The site on this ArsR family transcriptional regulator from Opitutae poses a mixed chemical problem. Leucines, prolines and alanines in its helices and loops lie among lysines, and its strands carry glutamates. A binder, here an antibody Fv, has to cover the nonpolar surface while leaving the charged groups with either water or a suitable partner.

Target sequence: MELIPIYECLCDPTRLRLLNVLAQGPLCVCHFQEILAEPQVKISKHLAYLRARGLVEVERQGNWMVYGLPAKPARELKANLACLQDCAQEDPVFKRDLARLKRLAPKFAETSPCGCS

Starting Fv: VH: EVQLVQSGAEVKKPGSSVKVSCKASGGSISDAPISWVRQAPGQGLEWMGVIDPEYDIQNYAQKFQGRVTITADESTSTAYMELSSLRSEDTAVYYCARQGRVTRILDSWGQGTLVTVSS VL: NFMLTQPHSVSESPGKTVTISCTRSSGDSYYFYVQWYQQRPGSAPTTVIYELFKRPSGVPDRFSGSIDSSSNSASLTISGLKTEDEADYYCQSHEVFEYTNVFGGGTKLTVL

Here is the predicted structure of the unmutated complex.
Amino acid sequence: MELIPIYECLCDPTRLRLLNVLAQGPLCVCHFQEILAEPQVKISKHLAYLRARGLVEVERQGNWMVYGLPAKPARELKANLACLQDCAQEDPVFKRDLARLKRLAPKFAETSPCGCS
Amino acid sequence: EVQLVQSGAEVKKPGSSVKVSCKASGGSISDAPISWVRQAPGQGLEWMGVIDPEYDIQNYAQKFQGRVTITADESTSTAYMELSSLRSEDTAVYYCARQGRVTRILDSWGQGTLVTVSS
Amino acid sequence: NFMLTQPHSVSESPGKTVTISCTRSSGDSYYFYVQWYQQRPGSAPTTVIYELFKRPSGVPDRFSGSIDSSSNSASLTISGLKTEDEADYYCQSHEVFEYTNVFGGGTKLTVL
């Protein structure tokens, strides 16, 4: 994976928030909508952008589309994601996203498929 | 429904190698990553490694690095695990299992292959 | 890398409830994505809980999963214990950026 495409993916506040949350584990689109408090259309567009460039992977579970970070990311991608995680510990937006994830995680596991009805 | 069928039990001498096969039926071996897990008598499950044929990736647990080789043959829909330099503590049942690429769930297990290492 | 610790054994009477813990050693990530497997003697493991809380088709609803992220632990709870639940139970997790898997040491459940 080349360095310029990685930075192009990282140069967007919404995509950084998605990647930061995904560093905690796989999630469905509707879960991101609840965590980020952003419209599903915007979330889906950014996830598709990241997927097309290899920064996220997707797995179908029944009717669910589960998004996650690559299992074995290129060295350059892994280094940049690690940098994001370190920086995210101080950013109030990322901290709020992770706090919401922590609070909502049990609900996500018990709810309907990712289509979230 | 994908089923995994493994090769039969083997008896090996210390210092030799074993190669266990894992054939997929009802689907292709390349449809999902395949993990290998072993279980020594009276002991727990121990992850050995994984192959992801779609991305041509292999990864091994540190304990087995240098001794294990995991491969797949798409034409026969079969994965293989080879363990070299066998020791008596390698006596175990060896399982293959299909793995979620994102979720890492081991959701379809082979029946297991007993490998006995004795002098 | 991290380790997963389970109690070696637990026992309880039919009809009662048992909880089996799975504790992750400390690490740099808050990620704790846990699966639970049941293994009867002479058989391959089968999944009873995945993604912390979800049950595969055919697993009774008396099997449930939970998490306590403040203590880096997950739990499998089996209510209304039946003699058929007597088995070994394993938790499994992985590192976020590593194509690796980690199993707990296993818990022998005895139904007396």
């Amino acid at each position: 994976m080349e360095l310029i495409p990685i930075y192009e993916c990282l140069c967007d506040p919404t995509r950084l928030r998605l990647l930061n949350v995904l560093a905690q584990g796989p999630l469905c689109v509707c879960h991101f909508q609840e965590i980020l408090a952003e419209p599903q259309v915007k979330i889906s567009k950014h996830l598709a952008y990241l997927r097309a460039r290899g920064l996220v992977e997707v797995e179908r579970q029944g009717n669910w589309m589960v998004y996650g970070l690559p299992a074995k990311p290129a060295r350059e991608l892994k280094a940049n994601l690690a940098c994001l995680q370190d920086c995210a510990q101080e950013d109030p937006v990322f901290k709020r996203d992770l706090a919401r994830l922590k609070r909502l995680a049990p609900k996500f596991a018990e709810t309907s498929p990712c289509g979230c009805s | 429904e994908v089923q995994l069928v493994q090769s039969g039990a083997e008896v090996k001498k210390p210092g030799s190698s074993v190669k266990v096969s894992c054939k997929a039926s009802g689907g292709s071996i390349s449809d999902a990553p395949i993990s290998w897990v072993r279980q020594a008598p009276g002991q727990g499950l121990e992850w050995m490694g994984v192959i992801d044929p779609e991305y041509d990736i292999q990864n091994y647990a540190q304990k087995f690095q240098g001794r294990v080789t995991i491969t797949a043959d798409e034409s026969t829909s079969t994965a293989y695990m080879e363990l070299s330099s066998l020791r008596s503590e390698d006596t175990a049942v060896y399982y293959c299992a299909r793995q979620g690429r994102v979720t890492r769930i081991l959701d379809s297990w082979g029946q297991g292959t007993l490998v006995t290492v004795s002098s | 890398n991290f380790m997963l610790t389970q109690p070696h054994s637990v026992s309880e009477s039919p009809g009662k409830t048992v909880t089996i813990s799975c504790t992750r050693s400390s690490g740099d990530s808050y990620y704790f994505y846990v699966q639970w497997y049941q293994q009867r003697p002479g058989s391959a493991p089968t999944t009873v809980i995945y993604e912390l809380f979800k049950r595969p088709s055919g697993v009774p609803d008396r099997f449930s999963g939970s998490i306590d992220s403040s203590s880096n632990s997950a739990s499998l709870t089996i209510s209304g214990l039946k003699t058929e639940d007597e088995a070994d139970y394993y938790c499994q997790s992985h590192e976020v950026f590593e194509y690796t898997n980690v199993f707990g040491g296993g818990t022998k459940l005895t139904v007396l």

Every structure here is predicted, and every binding outcome is computed from those structures rather than measured. Numbering runs sequentially along each chain and follows no antibody scheme. Each candidate is built on, and compared with, the template, meaning the best design so far.

## Candidate 1: light-chain V96Y

With light-chain V96Y in place, the binder is predicted to underperform the template. The CDR-L3 valine rests against target A23, whereas the tyrosine variant cannot be placed reliably. A large aromatic ring may not fit where a compact aliphatic group sits. Valine stays.

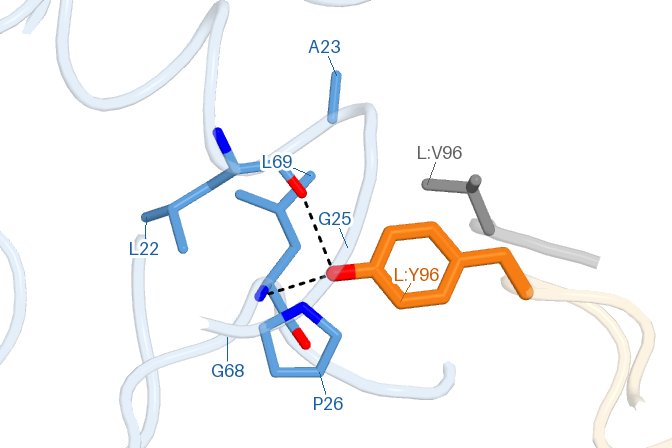
Light-chain V96Y near target L22, A23 and L69, with the old side chain in gray, the new one in orange and target residues in blue. Only one of the repeated predictions is pictured each time, with dashes for its possible hydrogen bonds; the text follows the consensus of the predictions, so the two can differ.

## Candidate 2: light-chain Y30H

The light-chain Y30H variant behaves in the model as a binder equivalent to the template. In CDR-L1, tyrosine only grazes target Q24, while histidine forms a hydrogen bond to target Q89. That bond may bring little net gain because both partners can already bond to water. The template is unchanged.

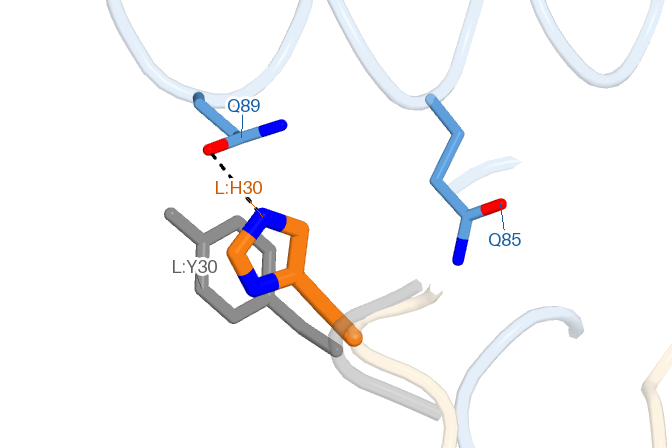
Light-chain Y30H with target Q85 and Q89, the old binder superimposed on the new pose.

## Candidate 3: heavy-chain Q58R

In the heavy-chain Q58R variant, predicted binding is weaker than in the template. The CDR-H2 glutamine makes marginal contact with target K72, and no dependable binding geometry emerges with arginine. Bringing a positive charge close to a lysine is a plausible cost. Glutamine is kept.

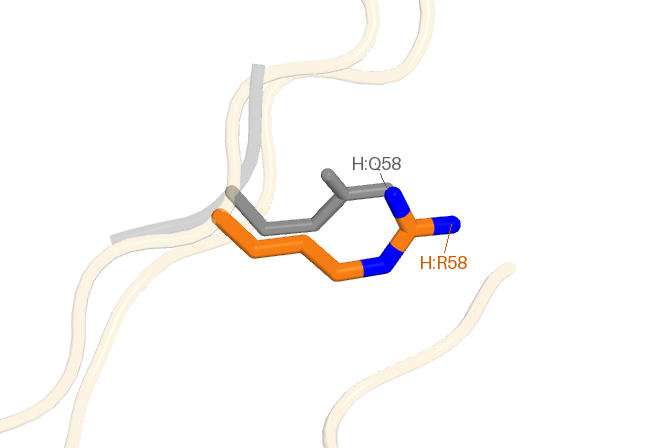
Heavy-chain Q58R, with no target residue near enough to be drawn.

## Candidate 4: heavy-chain R104K

If heavy-chain R104K were made, binding would be expected to suffer severely. This CDR-H3 arginine lies against target A71, and the lysine variant has no well-defined placement. Both side chains are cationic, so positive charge alone seems insufficient here. Lysine lacks the flat end group of arginine, which suggests that shape matters. The mutation is dropped.

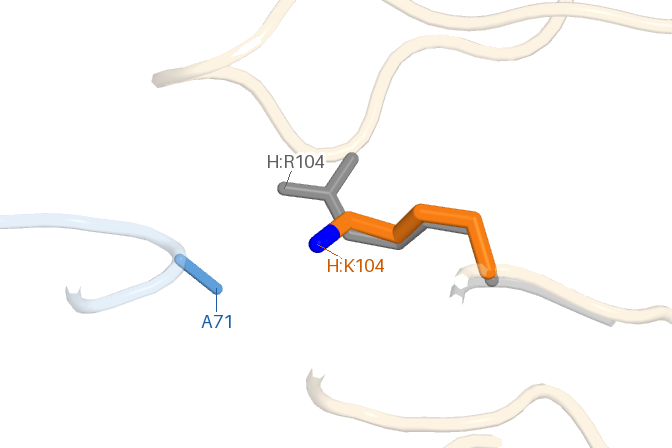
Heavy-chain R104K beside target A71.

## Candidate 5: heavy-chain I105Y

Relative to the template, heavy-chain I105Y makes the Fv a poorer predicted binder. The CDR-H3 isoleucine just brushes target Q61, yet with tyrosine the modelled complex becomes uncertain. So slight a contact does not explain the loss, though the larger ring might disturb the loop's own packing. Isoleucine remains.

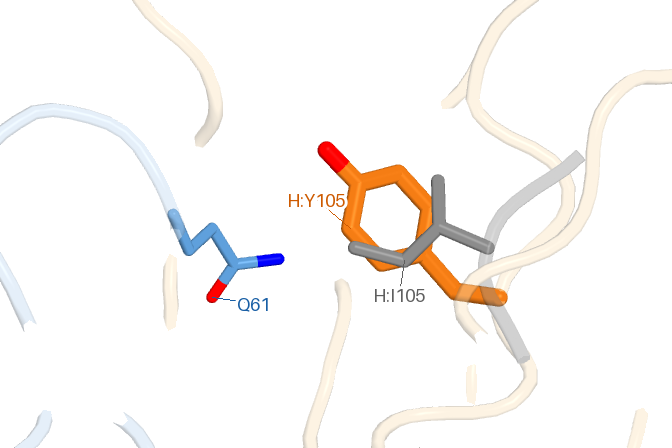
Heavy-chain I105Y beside target Q61.

## Candidate 6: heavy-chain G100E

With heavy-chain G100E in place, the binder is predicted to fall far below the template. The CDR-H3 glycine scarcely reaches target E59, and the glutamate variant finds no convincing pose. The loop may need glycine's small size or backbone freedom, and repulsion from target E59 could add to the penalty. The template stands.

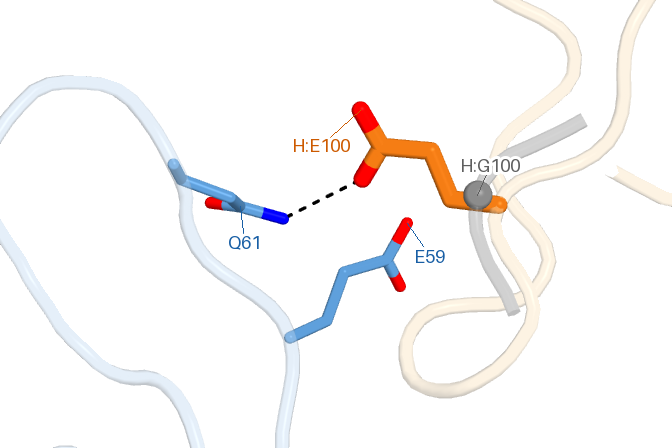
Heavy-chain G100E with target E59 and Q61.

## Candidate 7: heavy-chain V102M

The heavy-chain V102M variant is modelled as a severely compromised binder. This CDR-H3 valine nestles against target P26, E57, V58 and E59, and also makes a backbone hydrogen bond to E59. With methionine, no trustworthy arrangement is found. A longer, more flexible side chain may keep the loop from lying close to the target strand, endangering both the packing and the bond. Valine is retained.

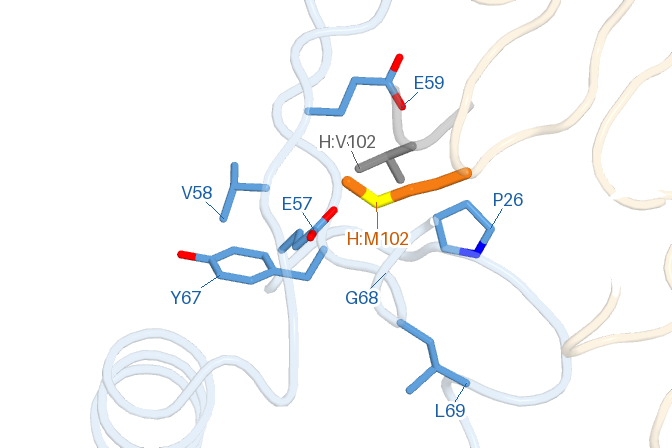
Heavy-chain V102M among target P26, E57, V58, E59 and Y67.

## Candidate 8: heavy-chain G100V

In the heavy-chain G100V variant, computed binding is far weaker than in the template. Glycine's faint contact with target E59 gives way to an unresolved pose. Since neutral valine fails as glutamate does, charge is unlikely to be the whole explanation. Limited room, or a backbone conformation that favors glycine, fits both results. Glycine stays.

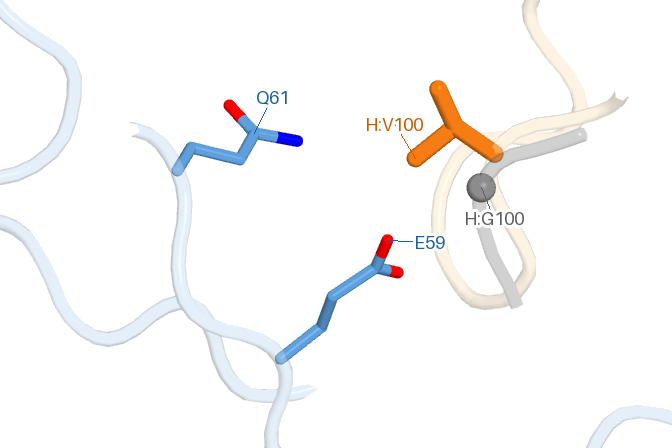
Heavy-chain G100V with target E59 and Q61.

## Candidate 9: light-chain F97L

If light-chain F97L were made, binding would be expected to improve greatly. At this CDR-L3 position, phenylalanine and leucine both contact target L69, P73, K78 and L81. The patch is largely nonpolar, with the lysine able to contribute its hydrocarbon stem. Because the partners are the same, the gain presumably comes from fit, with a smaller, branched side chain settling more easily than a rigid ring. This candidate becomes the template.

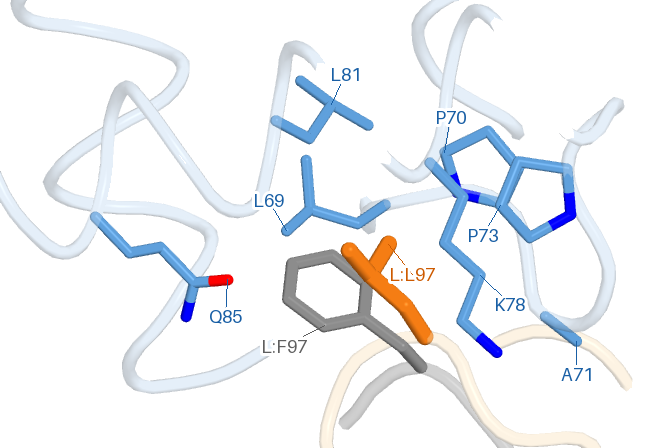
Light-chain F97L among target L69, P73, K78 and L81.

## Candidate 10: light-chain V96Y

Relative to the template, which now carries light-chain L97, light-chain V96Y gives a far poorer predicted binder. The valine here sits against target L69, and the tyrosine variant again lacks a reliable placement. Shrinking the neighboring residue apparently does not make room for a ring at this position. The mutation is not carried forward.

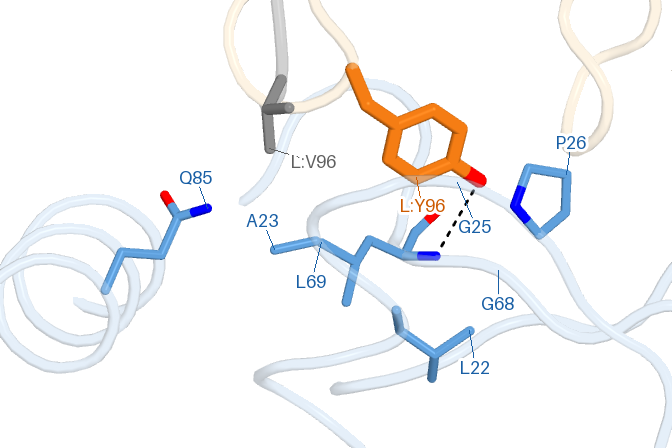
Light-chain V96Y near target A23, P26, L69 and Q85.

## Candidate 11: heavy-chain T103A

With heavy-chain T103A in place, the binder is predicted to trail the template by a wide margin. The CDR-H3 threonine lies against target E59 and hydrogen-bonds to it through both backbone and side chain. The alanine variant yields no credible complex. Alanine could still offer a backbone bond, so the missing hydroxyl and reduced packing are the likely causes. Threonine is kept.

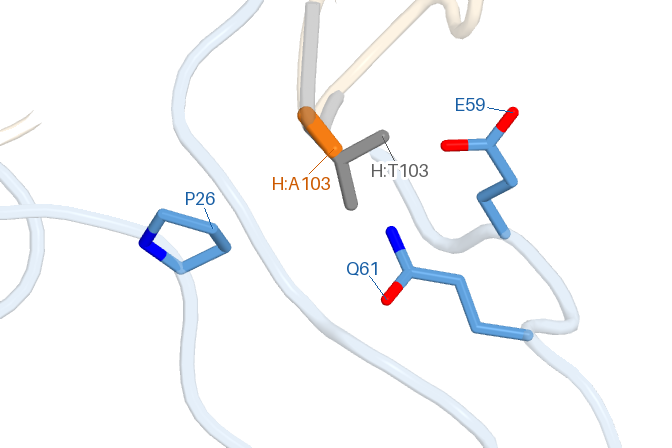
Heavy-chain T103A with target P26, E59 and Q61.

## Candidate 12: light-chain F32H

The light-chain F32H variant behaves in the model as a badly compromised binder. The CDR-L1 phenylalanine covers target Q24, L101 and A105, whereas histidine keeps only a glancing contact with Q24. The smaller, more polar ring seems a poor match for the leucine and alanine on that helix. Phenylalanine remains.

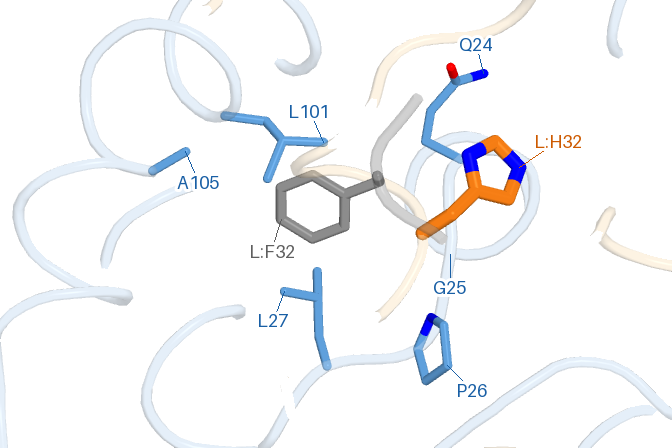
Light-chain F32H near target Q24, L27, L101 and A105.

## Candidate 13: heavy-chain R104Y

In the heavy-chain R104Y variant, predicted binding is far stronger than in the template. The local contact does not explain this, since arginine rests on target A71 and tyrosine hardly reaches it. Elsewhere, heavy-chain V102 gains packing with target Y67, light-chain Y30 with target L98, and light-chain Y31 with target G25. Heavy-chain V102 loses its packing with target P26, as does light-chain L97 with target K78.

Tyrosine may therefore act indirectly, by adjusting how CDR-H3 and the neighboring loops sit. It shares a planar group with arginine that lysine lacks, which would fit all three residues seen here. This candidate becomes the template, with light-chain F97L retained.

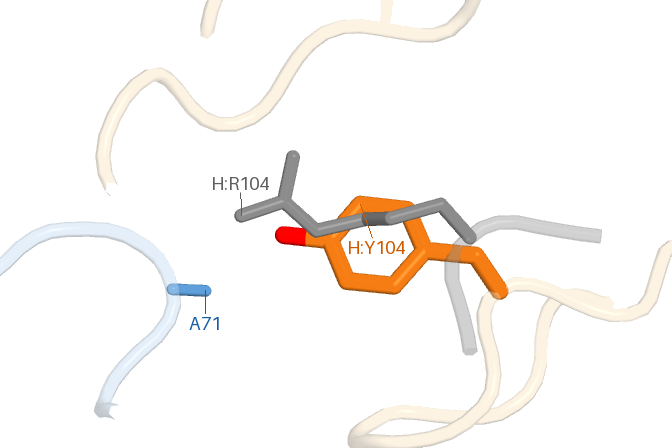
Heavy-chain R104Y beside target A71.

## Candidate 14: heavy-chain Y55R

If heavy-chain Y55R were made, binding would be expected to improve. The CDR-H2 tyrosine has no consistent target partner, while arginine forms a salt bridge with target E57. Heavy-chain T103 loses some packing, against target Q61, but the new charge pair plausibly outweighs that. The mutation joins light-chain F97L and heavy-chain R104Y in the template.

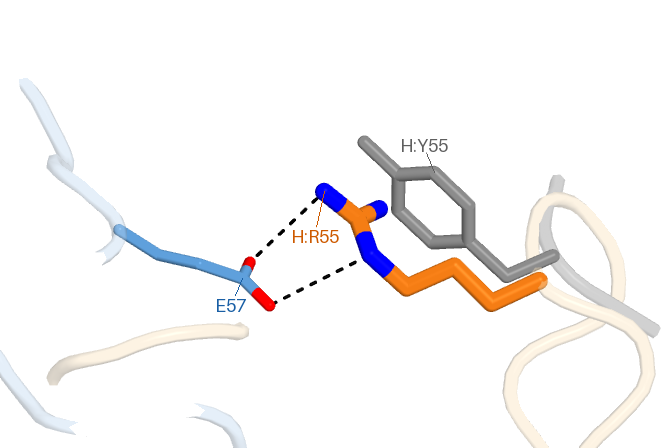
Heavy-chain Y55R beside target E57.

## Candidate 15: light-chain Y31N

Relative to the template, light-chain Y31N makes a much poorer binder in the prediction. The CDR-L1 tyrosine spans target Q24, G25, L27, L101 and A105, and hydrogen-bonds to the backbone of target P26. Asparagine retains only the Q24 contact, and the Fv shifts on the target.

In the new pose, light-chain Y30 loses target L98 and K102, and heavy-chain T103 loses target V66. New packing joins heavy-chain V102 to target G68, light-chain Y30 to target A23, and light-chain Y33 to target G25, evidently without compensating. Asparagine is probably too short and polar to bridge the target's loop and helix. Tyrosine stays.

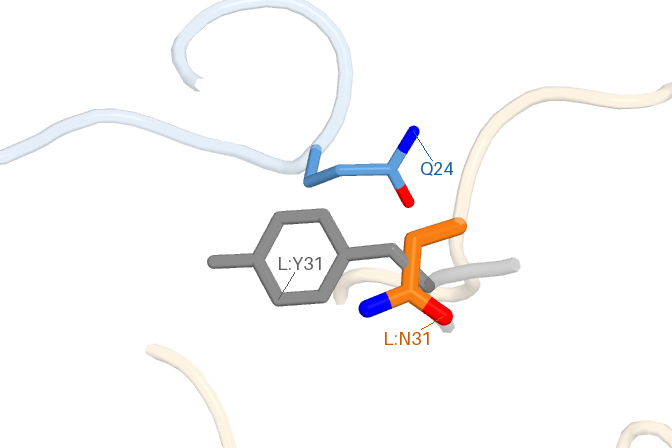
Light-chain Y31N with target Q24, the old binder superimposed on the new pose.

## Candidate 16: light-chain S29Q

With light-chain S29Q in place, the binder is predicted to match the template. The CDR-L1 serine skims target K102, and glutamine touches target Q24 just as lightly. The position appears to lie at the rim, where either polar side chain can remain solvated. The template is unchanged.

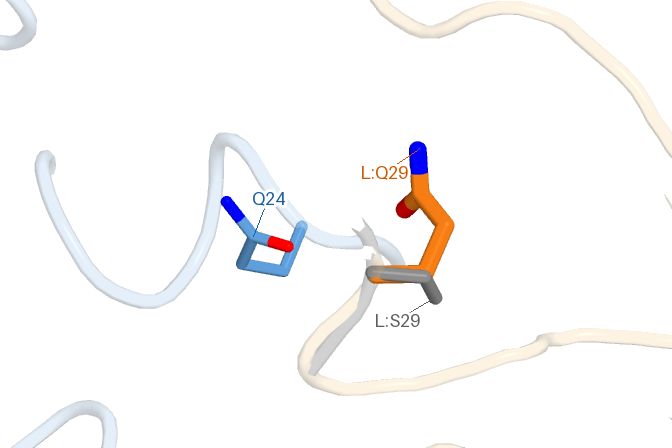
Light-chain S29Q beside target Q24.

## The resulting design and what the target favors

The best design in the series is light-chain F97L + heavy-chain R104Y + heavy-chain Y55R. Its predicted binding is far better than that of the starting Fv, and its interface is modelled with confidence.

Final Fv: VH: EVQLVQSGAEVKKPGSSVKVSCKASGGSISDAPISWVRQAPGQGLEWMGVIDPERDIQNYAQKFQGRVTITADESTSTAYMELSSLRSEDTAVYYCARQGRVTYILDSWGQGTLVTVSS VL: NFMLTQPHSVSESPGKTVTISCTRSSGDSYYFYVQWYQQRPGSAPTTVIYELFKRPSGVPDRFSGSIDSSSNSASLTISGLKTEDEADYYCQSHEVLEYTNVFGGGTKLTVL

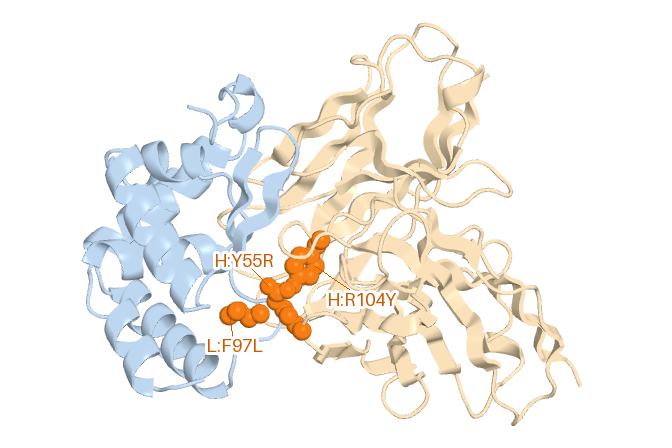
The whole final complex, with the target in pale blue, the binder in pale orange and the side chains that differ from the start as orange spheres.

Along the acidic target strand, the predictions favor a closely fitted CDR-H3. Heavy-chain R101, V102 and T103 make backbone hydrogen bonds to target E59, with the compact valine supplying packing and the threonine a hydroxyl. From CDR-H2, a long cationic side chain at heavy-chain 55 pairs with target E57. Glycine at heavy-chain 100 and tyrosine at heavy-chain 104 are preferred despite little direct contact, perhaps because they shape the loop.

On the nonpolar surfaces, the predictions favor different shapes in different places. The patch around target A23, L69, P73 and L81 suits aliphatic residues, valine at light-chain 96 and leucine at 97, with light-chain E98 forming a salt bridge to target K78 alongside. The surface around target Q24, L101 and A105 suits aromatic residues, tyrosine at light-chain 31 and phenylalanine at 32. Light-chain 29 and 30 each tolerate the one replacement tried.

In the heavy chain, the predictions argue against adding a side chain at 100, lengthening 102, removing the hydroxyl at 103, or placing arginine at 58, lysine at 104 or tyrosine at 105. In the light chain, they disfavor bulky rings at 96 and 97, and smaller polar replacements for the aromatics at 31 and 32.